Researcher: This site, on an N-acetyltransferase domain-containing protein from Actinomycetes, mixes oily tryptophans and methionines with acidic side chains and exposed backbone. How does a minibinder cover the greasy parts while satisfying the polar ones?

The target is: MGVRTARLEDVEAVTSTQIRAWKYGYRDFLPLGPLEQMTGAAAEKMWRRQWDEAITSPPTPRHRVLVAVERVMPDGDTSDASEAEEVPDSDRVVGLASHGPAEDPDVSPSTTAELLTLLIDPNHIRRGHGSRLLNATVDHLRDDGFRTVVTWVFADDHAMVGFLESAGWGEDGAERVLDMGRPIRMIRLTTDIS

The starting binder is: GPRELKQKYLDLFRRIADVLERRKAALGPEDTEERRRIDNSLDFARQMIAAVERAPETEQGARYIRWHVFFANPPVFGLLLRVLAQ

Modelled complex:
Amino acid sequence: MGVRTARLEDVEAVTSTQIRAWKYGYRDFLPLGPLEQMTGAAAEKMWRRQWDEAITSPPTPRHRVLVAVERVMPDGDTSDASEAEEVPDSDRVVGLASHGPAEDPDVSPSTTAELLTLLIDPNHIRRGHGSRLLNATVDHLRDDGFRTVVTWVFADDHAMVGFLESAGWGEDGAERVLDMGRPIRMIRLTTDIS
Amino acid sequence: GPRELKQKYLDLFRRIADVLERRKAALGPEDTEERRRIDNSLDFARQMIAAVERAPETEQGARYIRWHVFFANPPVFGLLLRVLAQ
Repeated sequence: MGVRTARLEDVEAVTSTQIRAWKYGYRDFLPLGPLEQMTGAAAEKMWRRQWDEAITSPPTPRHRVLVAVERVMPDGDTSDASEAEEVPDSDRVVGLASHGPAEDPDVSPSTTAELLTLLIDPNHIRRGHGSRLLNATVDHLRDDGFRTVVTWVFADDHAMVGFLESAGWGEDGAERVLDMGRPIRMIRLTTDIS
Repeated sequence: GPRELKQKYLDLFRRIADVLERRKAALGPEDTEERRRIDNSLDFARQMIAAVERAPETEQGARYIRWHVFFANPPVFGLLLRVLAQ
């Protein structure tokens, strides 16, 4: 199990992980129509192109995509393969995160960063991948000299809010309300990383 | 090109803001919660306009705009898909 910077060969896995995390993780609090638009074939194709660019050509060295990986072992899927053949080791992407300087108008991008994406494959949750991704993000942000990090989360995503609060993040009072057919509230969480 | 991309996203978010302003203007005096929700969405649209305006007219600026637009927030992405599909 580990965290590393994403590579070009991760683009498919990062995209599918994001789509699955949205589809199965957000259904409890997002309206079905918008969620279907976010997770459909057209959206997936668009996101694959965006992840390709984000991974291969980020805007600056302070913009990064990270992946959480598990080593793939030949067990439950070996029924179609000879037991005598050695299966090459490979990593399975089971989570992703992205970050960069914050663009919120009430903060300075020279001192404040944003955790933009933190998503775990729904079949690999509660294995520490979220903490590993968050810790690696903070390490990169400290190395870049940021003092504060913010993130926007759905207020009703209680698992994500609780996870971040347990990691020492707290609400700073900023709020968004998005019109997705009905009002969907988001809150900003922050922590000092200096 | 980078200038065209910048103008495309400015036009997009200005259009979103215009729609929201018209919805706000159509509210009655008792629609206080809906007015607040629209104002919050307007604040978000204005923040996006400001972020796009700050980006330089270069390839790095264009990548910066795409990064910010697509990765800043999943609900923004869903909204953008609805508008861009038209």

Modeller: Comparing mutants gives some clues. All structures and shifts in binding here are computed, with no measurement to confirm them. Each mutant is built on the reference, the best design so far, and replaces it only by doing better.

Researcher: What does Arg66 to His do, in the binder's third helix?

Modeller: Arg66 forms a salt bridge with target Glu53. The mutant is a much poorer predicted binder. It has no reliable pose, but a shorter, mostly neutral histidine probably cannot maintain that contact.

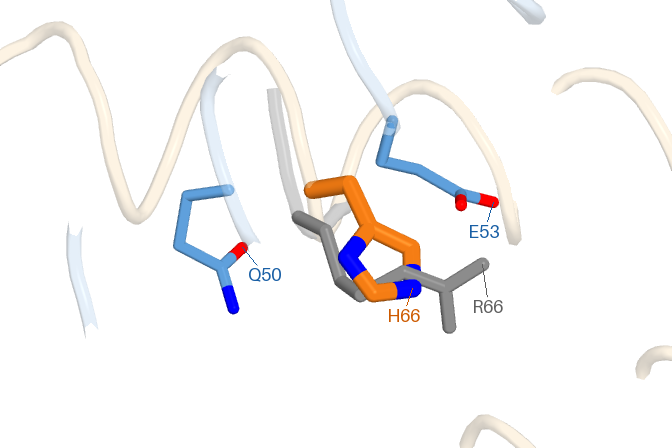
Arg66 to His near target Gln50 and Glu53, with the old side chain gray, the new one orange and target residues blue. Each close-up shows one of several predicted models, with close polar atoms joined by dashes; the text goes by what most predictions agree on, which may be fewer bonds.

Researcher: And Phe44 to Leu with Phe70 to Asp?

Modeller: Phe44, in helix 2, rests on target Arg176; Phe70, in helix 3, covers target Met46, Trp47 and Gln50. Predicted binding is about unchanged, so neither mutation is kept. Leu44 retains its partner and Asp70 hydrogen-bonds to target Gln50, perhaps offsetting lost packing.

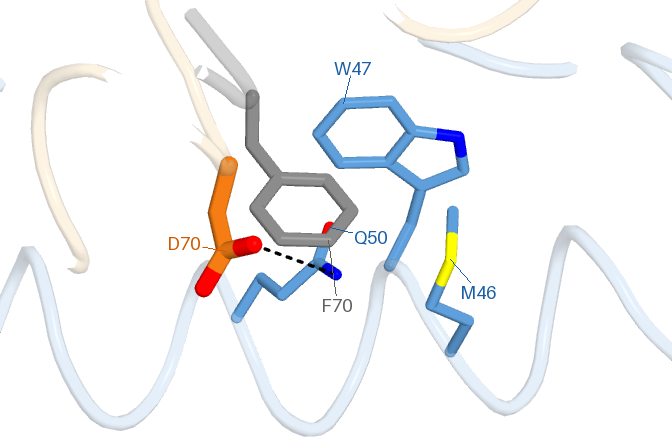
Phe70 to Asp beside target Met46, Trp47 and Gln50.

Researcher: What about Arg63 to Leu, in helix 3?

Modeller: Arg63 lies against target Ser57 and Pro59, hydrogen-bonding to the serine's backbone. The modelled interaction gets far weaker. No dependable pose emerges, though leucine's inability to donate that bond may matter.

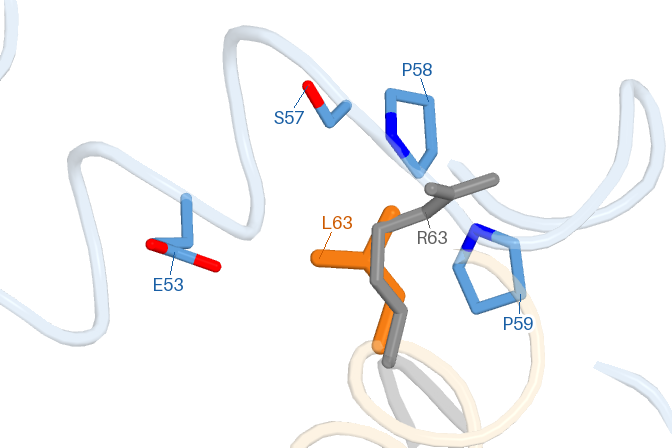
Arg63 to Leu near target Ser57, Pro58 and Pro59.

Researcher: Gln60 to Lys, one turn earlier?

Modeller: Gln60 hydrogen-bonds to the backbone of target Pro59. This mutant is predicted to bind worse. Lysine only grazes the proline, suggesting that the amide fits this loop better.

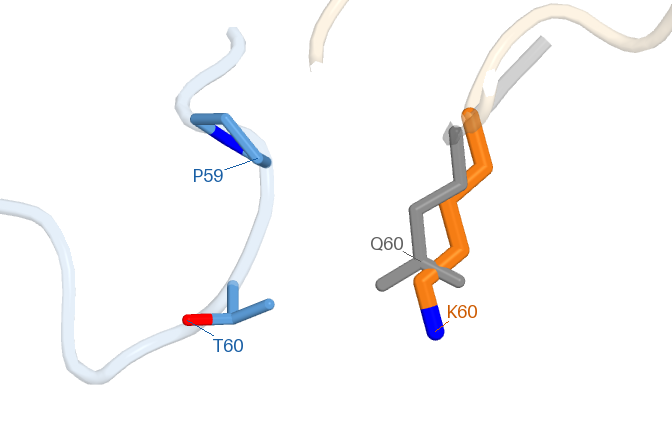
Gln60 to Lys beside target Pro59 and Thr60.

Researcher: Suppose Arg66 to Pro comes with Pro74 to Glu.

Modeller: Arg66 pairs with target Glu53, and Pro74, in helix 4, sits on target Trp22. The result is a far poorer predicted binder, with no trustworthy pose. Proline could disrupt helix 3, and glutamate could bury a charge; either might be responsible.

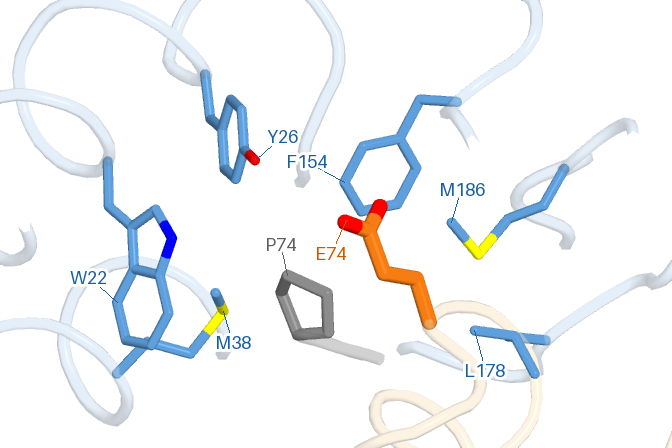
Pro74 to Glu near target Trp22, Met38 and Phe154, with the mutant laid onto the reference pose.

Researcher: How about Arg66 to Tyr with Asn73 to Glu?

Modeller: Besides the partner of target Glu53, this replaces a loop residue touching target Met186. The modelled interaction holds roughly steady, and the reference stays. Tyr66 leans on target Glu53, while Glu73 finds no lasting partner. Packing may therefore substitute for the salt bridge.

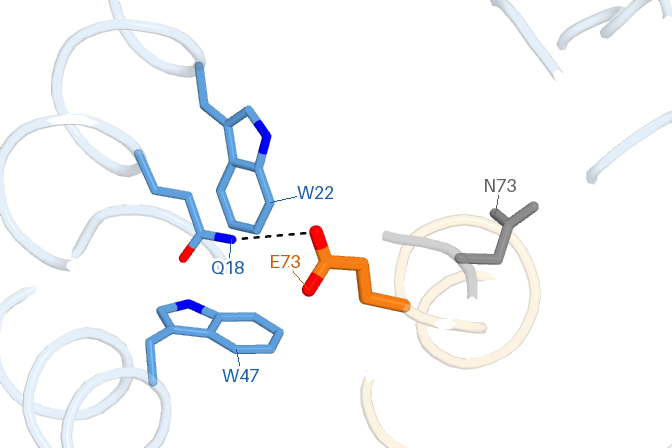
Asn73 to Glu near target Gln18, Trp22 and Trp47, with the old binder laid onto the new pose.

Researcher: Tyr64 to Glu with Leu81 to Val?

Modeller: Tyr64, in helix 3, touches target Pro59 and hydrogen-bonds to target Glu103; Leu81, in helix 4, skims target Gln37 and Ala43. The mutant is predicted to bind worse. Its placement is uncertain, and repulsion between the glutamates is only one possible cause.

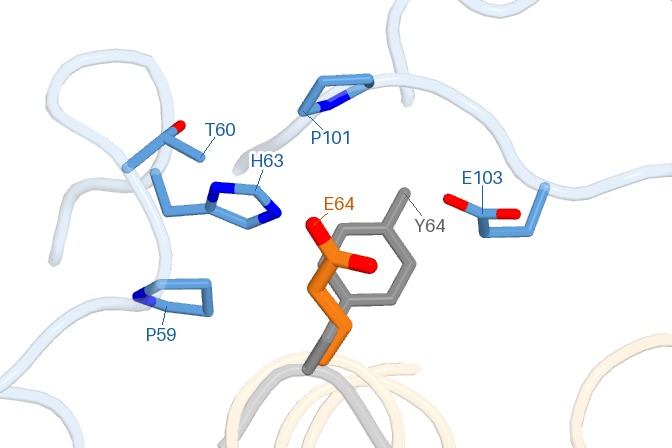
Tyr64 to Glu near target Pro59, His63 and Glu103.

Researcher: What happens with Phe71 to Ile?

Modeller: Phe71, in helix 3, contacts target Trp47, Gln50, Trp51 and Ala54. The modelled interaction gets stronger, and Ile71 enters the reference. It touches only target Trp51 and Ala54, but binder Ala72 now meets target Leu116. A smaller hydrophobic group may let the helix settle better.

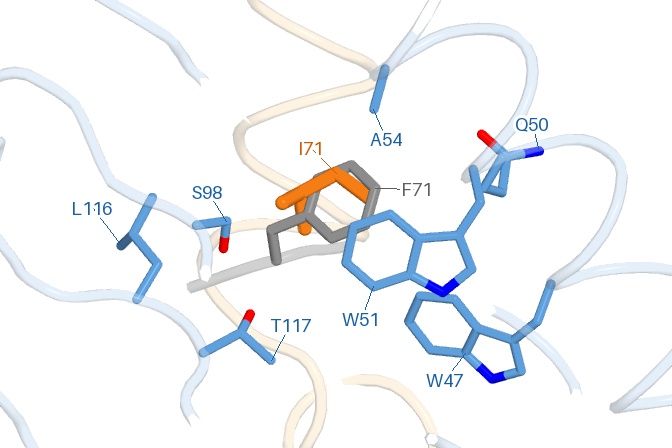
Phe71 to Ile among target Trp47, Trp51, Ala54 and Leu116.

Researcher: And Arg23 to Val with Arg66 to Ser?

Modeller: Arg23, in helix 1, brushes target Asp179, while Arg66 bridges to target Glu53. This is a poorer predicted binder. Val23 has no steady contact, and Ser66 hardly reaches target Gln50 and Glu53. Losing that bridge is a plausible cause, though the mutations are not separated.

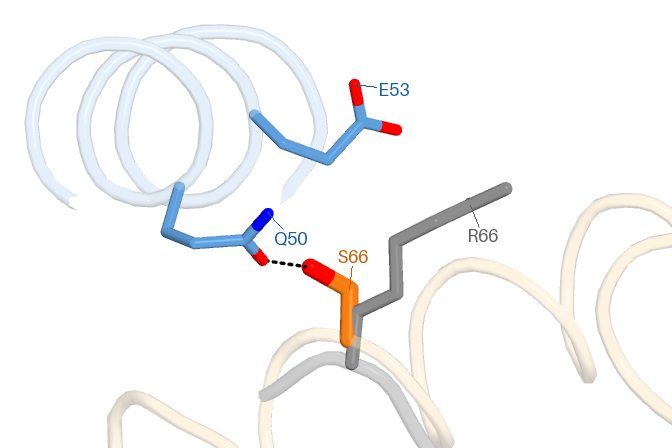
Arg66 to Ser beside target Gln50 and Glu53.

Researcher: Ala55 to Phe with Gly78 to Val?

Modeller: Neither Ala55, in a loop, nor Gly78, in helix 4, consistently touches the target. The mutant is predicted to bind better, and both mutations carry forward. Val78 nestles against target Met38 and Met180, while Phe55 just grazes target Glu103. Covering the methionines probably helps, but neither mutation can take sole credit.

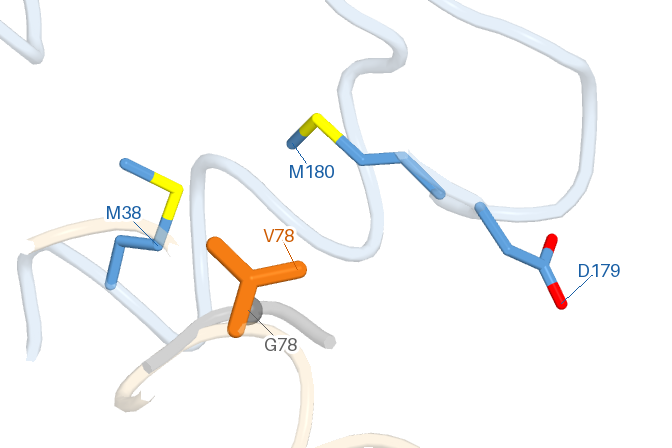
Gly78 to Val near target Met38, Asp179 and Met180.

Researcher: What about Ile71 to Phe with Leu81 to Met?

Modeller: Ile71 rests on target Trp51 and Ala54, and Leu81 now on target Gln37 and Met38. The modelled interaction gets much weaker. Phe71 regains its old contacts, but binder Ala72 loses target Leu116, and Met81 keeps only target Gln37. That fits the earlier preference for isoleucine, although methionine may contribute.

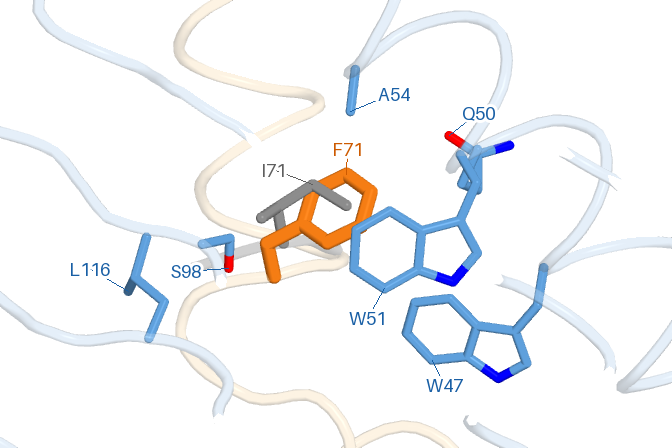
Ile71 to Phe among target Trp47, Trp51, Ala54 and Leu116.

Researcher: How does Val78 to Phe fare?

Modeller: Valine touches target Met38 and Met180. Phenylalanine gives a better predicted binder, which becomes the reference. Its ring reaches target Trp22, Gln37, Met38, Ala43, Met46 and Trp47, apparently filling a largely hydrophobic pocket. Binder Asn40 also gains hydrogen bonds to the target backbone at Val177 and Asp179.

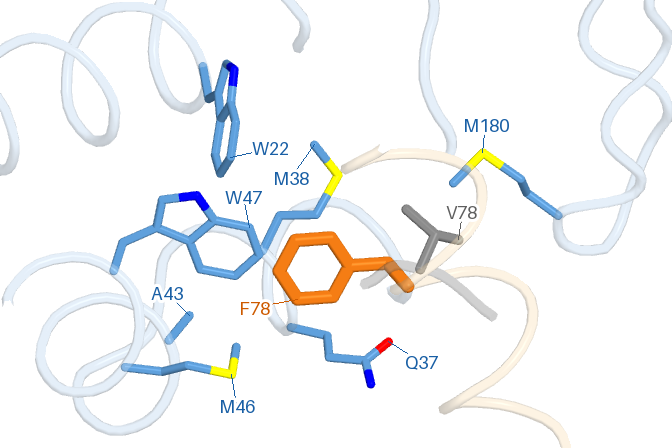
Val78 to Phe among target Trp22, Met38, Met46 and Trp47.

Researcher: And Phe44 to Leu on its own?

Modeller: Phe44 now spans target Arg176, Val177 and Leu178, along a strand. This mutant is predicted to bind worse. Leucine keeps only target Arg176, and binder Asn40 loses both backbone bonds. The ring covers more here than in the starting design, which may explain why leucine was tolerated in the earlier pair.

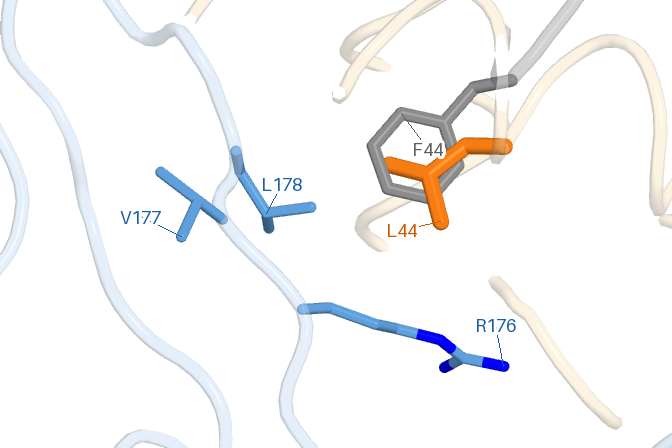
Phe44 to Leu beside target Arg176, Val177 and Leu178.

Researcher: Tyr64 to Leu?

Modeller: Tyr64 now lies against target Pro59, Thr60 and His63. Predicted binding is much the same, so tyrosine stays. Leucine still touches the proline, suggesting that some nonpolar packing suffices.

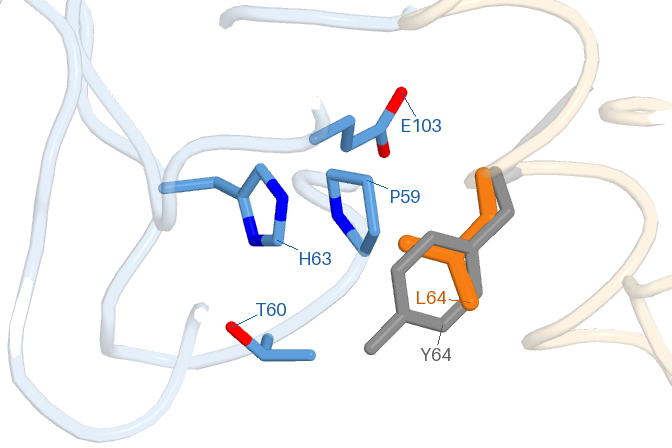
Tyr64 to Leu near target Pro59, Thr60 and His63.

Researcher: What of Arg63 to Gln with Ile71 to Ser?

Modeller: Arg63 runs along target Ser57, Pro58 and Pro59; Ile71 covers target Trp51 and Ala54. The mutant is predicted to bind far worse. Gln63 hydrogen-bonds to the backbone of target Ser57 and touches target Pro59, while Ser71 merely brushes target Thr117. Lost hydrophobic packing is a likely cause, though glutamine may share the blame.

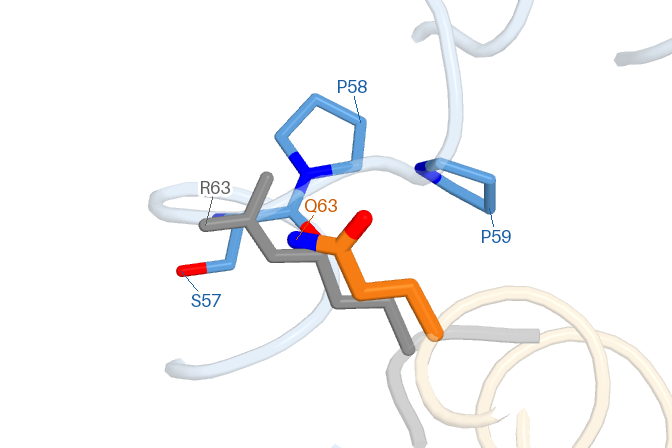
Arg63 to Gln beside target Ser57, Pro58 and Pro59.

Researcher: Phe44 to Val?

Modeller: The ring covers target Arg176 through Leu178. With valine, the modelled interaction gets weaker. It scarcely reaches target Leu178, and binder Asn40 again loses its backbone bonds. Like leucine, it seems too small to span the strand.

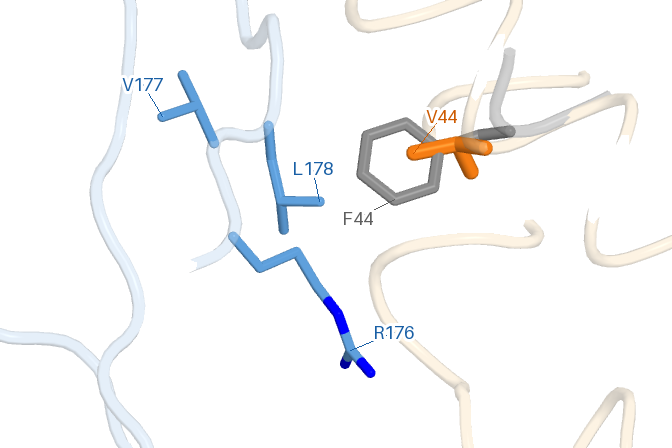
Phe44 to Val beside target Arg176, Val177 and Leu178.

Researcher: And Phe78 to Arg?

Modeller: Phe78 occupies the pocket lined by target Trp22, Met38, Met46 and Trp47. Arginine makes a much poorer predicted binder. It only skims target Gln37, probably because burying its charge among oily side chains is costly.

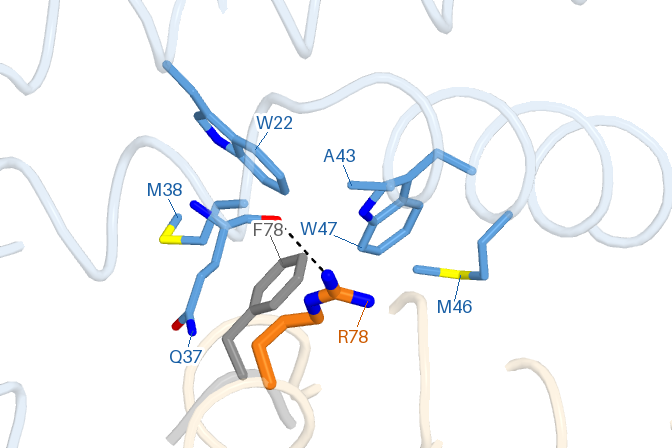
Phe78 to Arg near target Trp22, Gln37, Met38 and Trp47.

Researcher: Which design is best overall?

Modeller: The one carrying Ala55 to Phe, Phe71 to Ile and Gly78 to Phe. It is predicted to bind far better than the start, with a confidently modelled interface.

Its sequence is: GPRELKQKYLDLFRRIADVLERRKAALGPEDTEERRRIDNSLDFARQMIAAVERFPETEQGARYIRWHVFIANPPVFFLLLRVLAQ

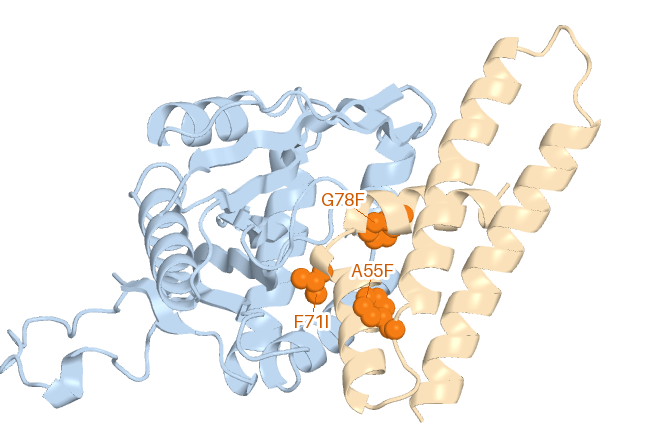
The final complex, with the target pale blue, the binder pale orange and side chains that differ from the start as orange spheres.

Researcher: So what does this target want from a binder?

Modeller: The predictions favor hydrophobic side chains sized to each spot: phenylalanine at binder position 78 for the tryptophan and methionine pocket, compact isoleucine at 71, and phenylalanine at 44 along the strand. Binder Trp67 also packs widely, though no mutant tests it.

Around that core, they favor Gln60 and Arg63 against the target's proline-rich loop, and a side chain at 66 long enough to engage target Glu53. Binder positions 64 and 70 look more forgiving. They argue against charge at 78, smaller residues at 44, lysine at 60, leucine at 63 and histidine at 66. Less certainly, since these come from paired mutations, they also discourage acids at 64 or 74, serine at 66 or 71, and proline at 66.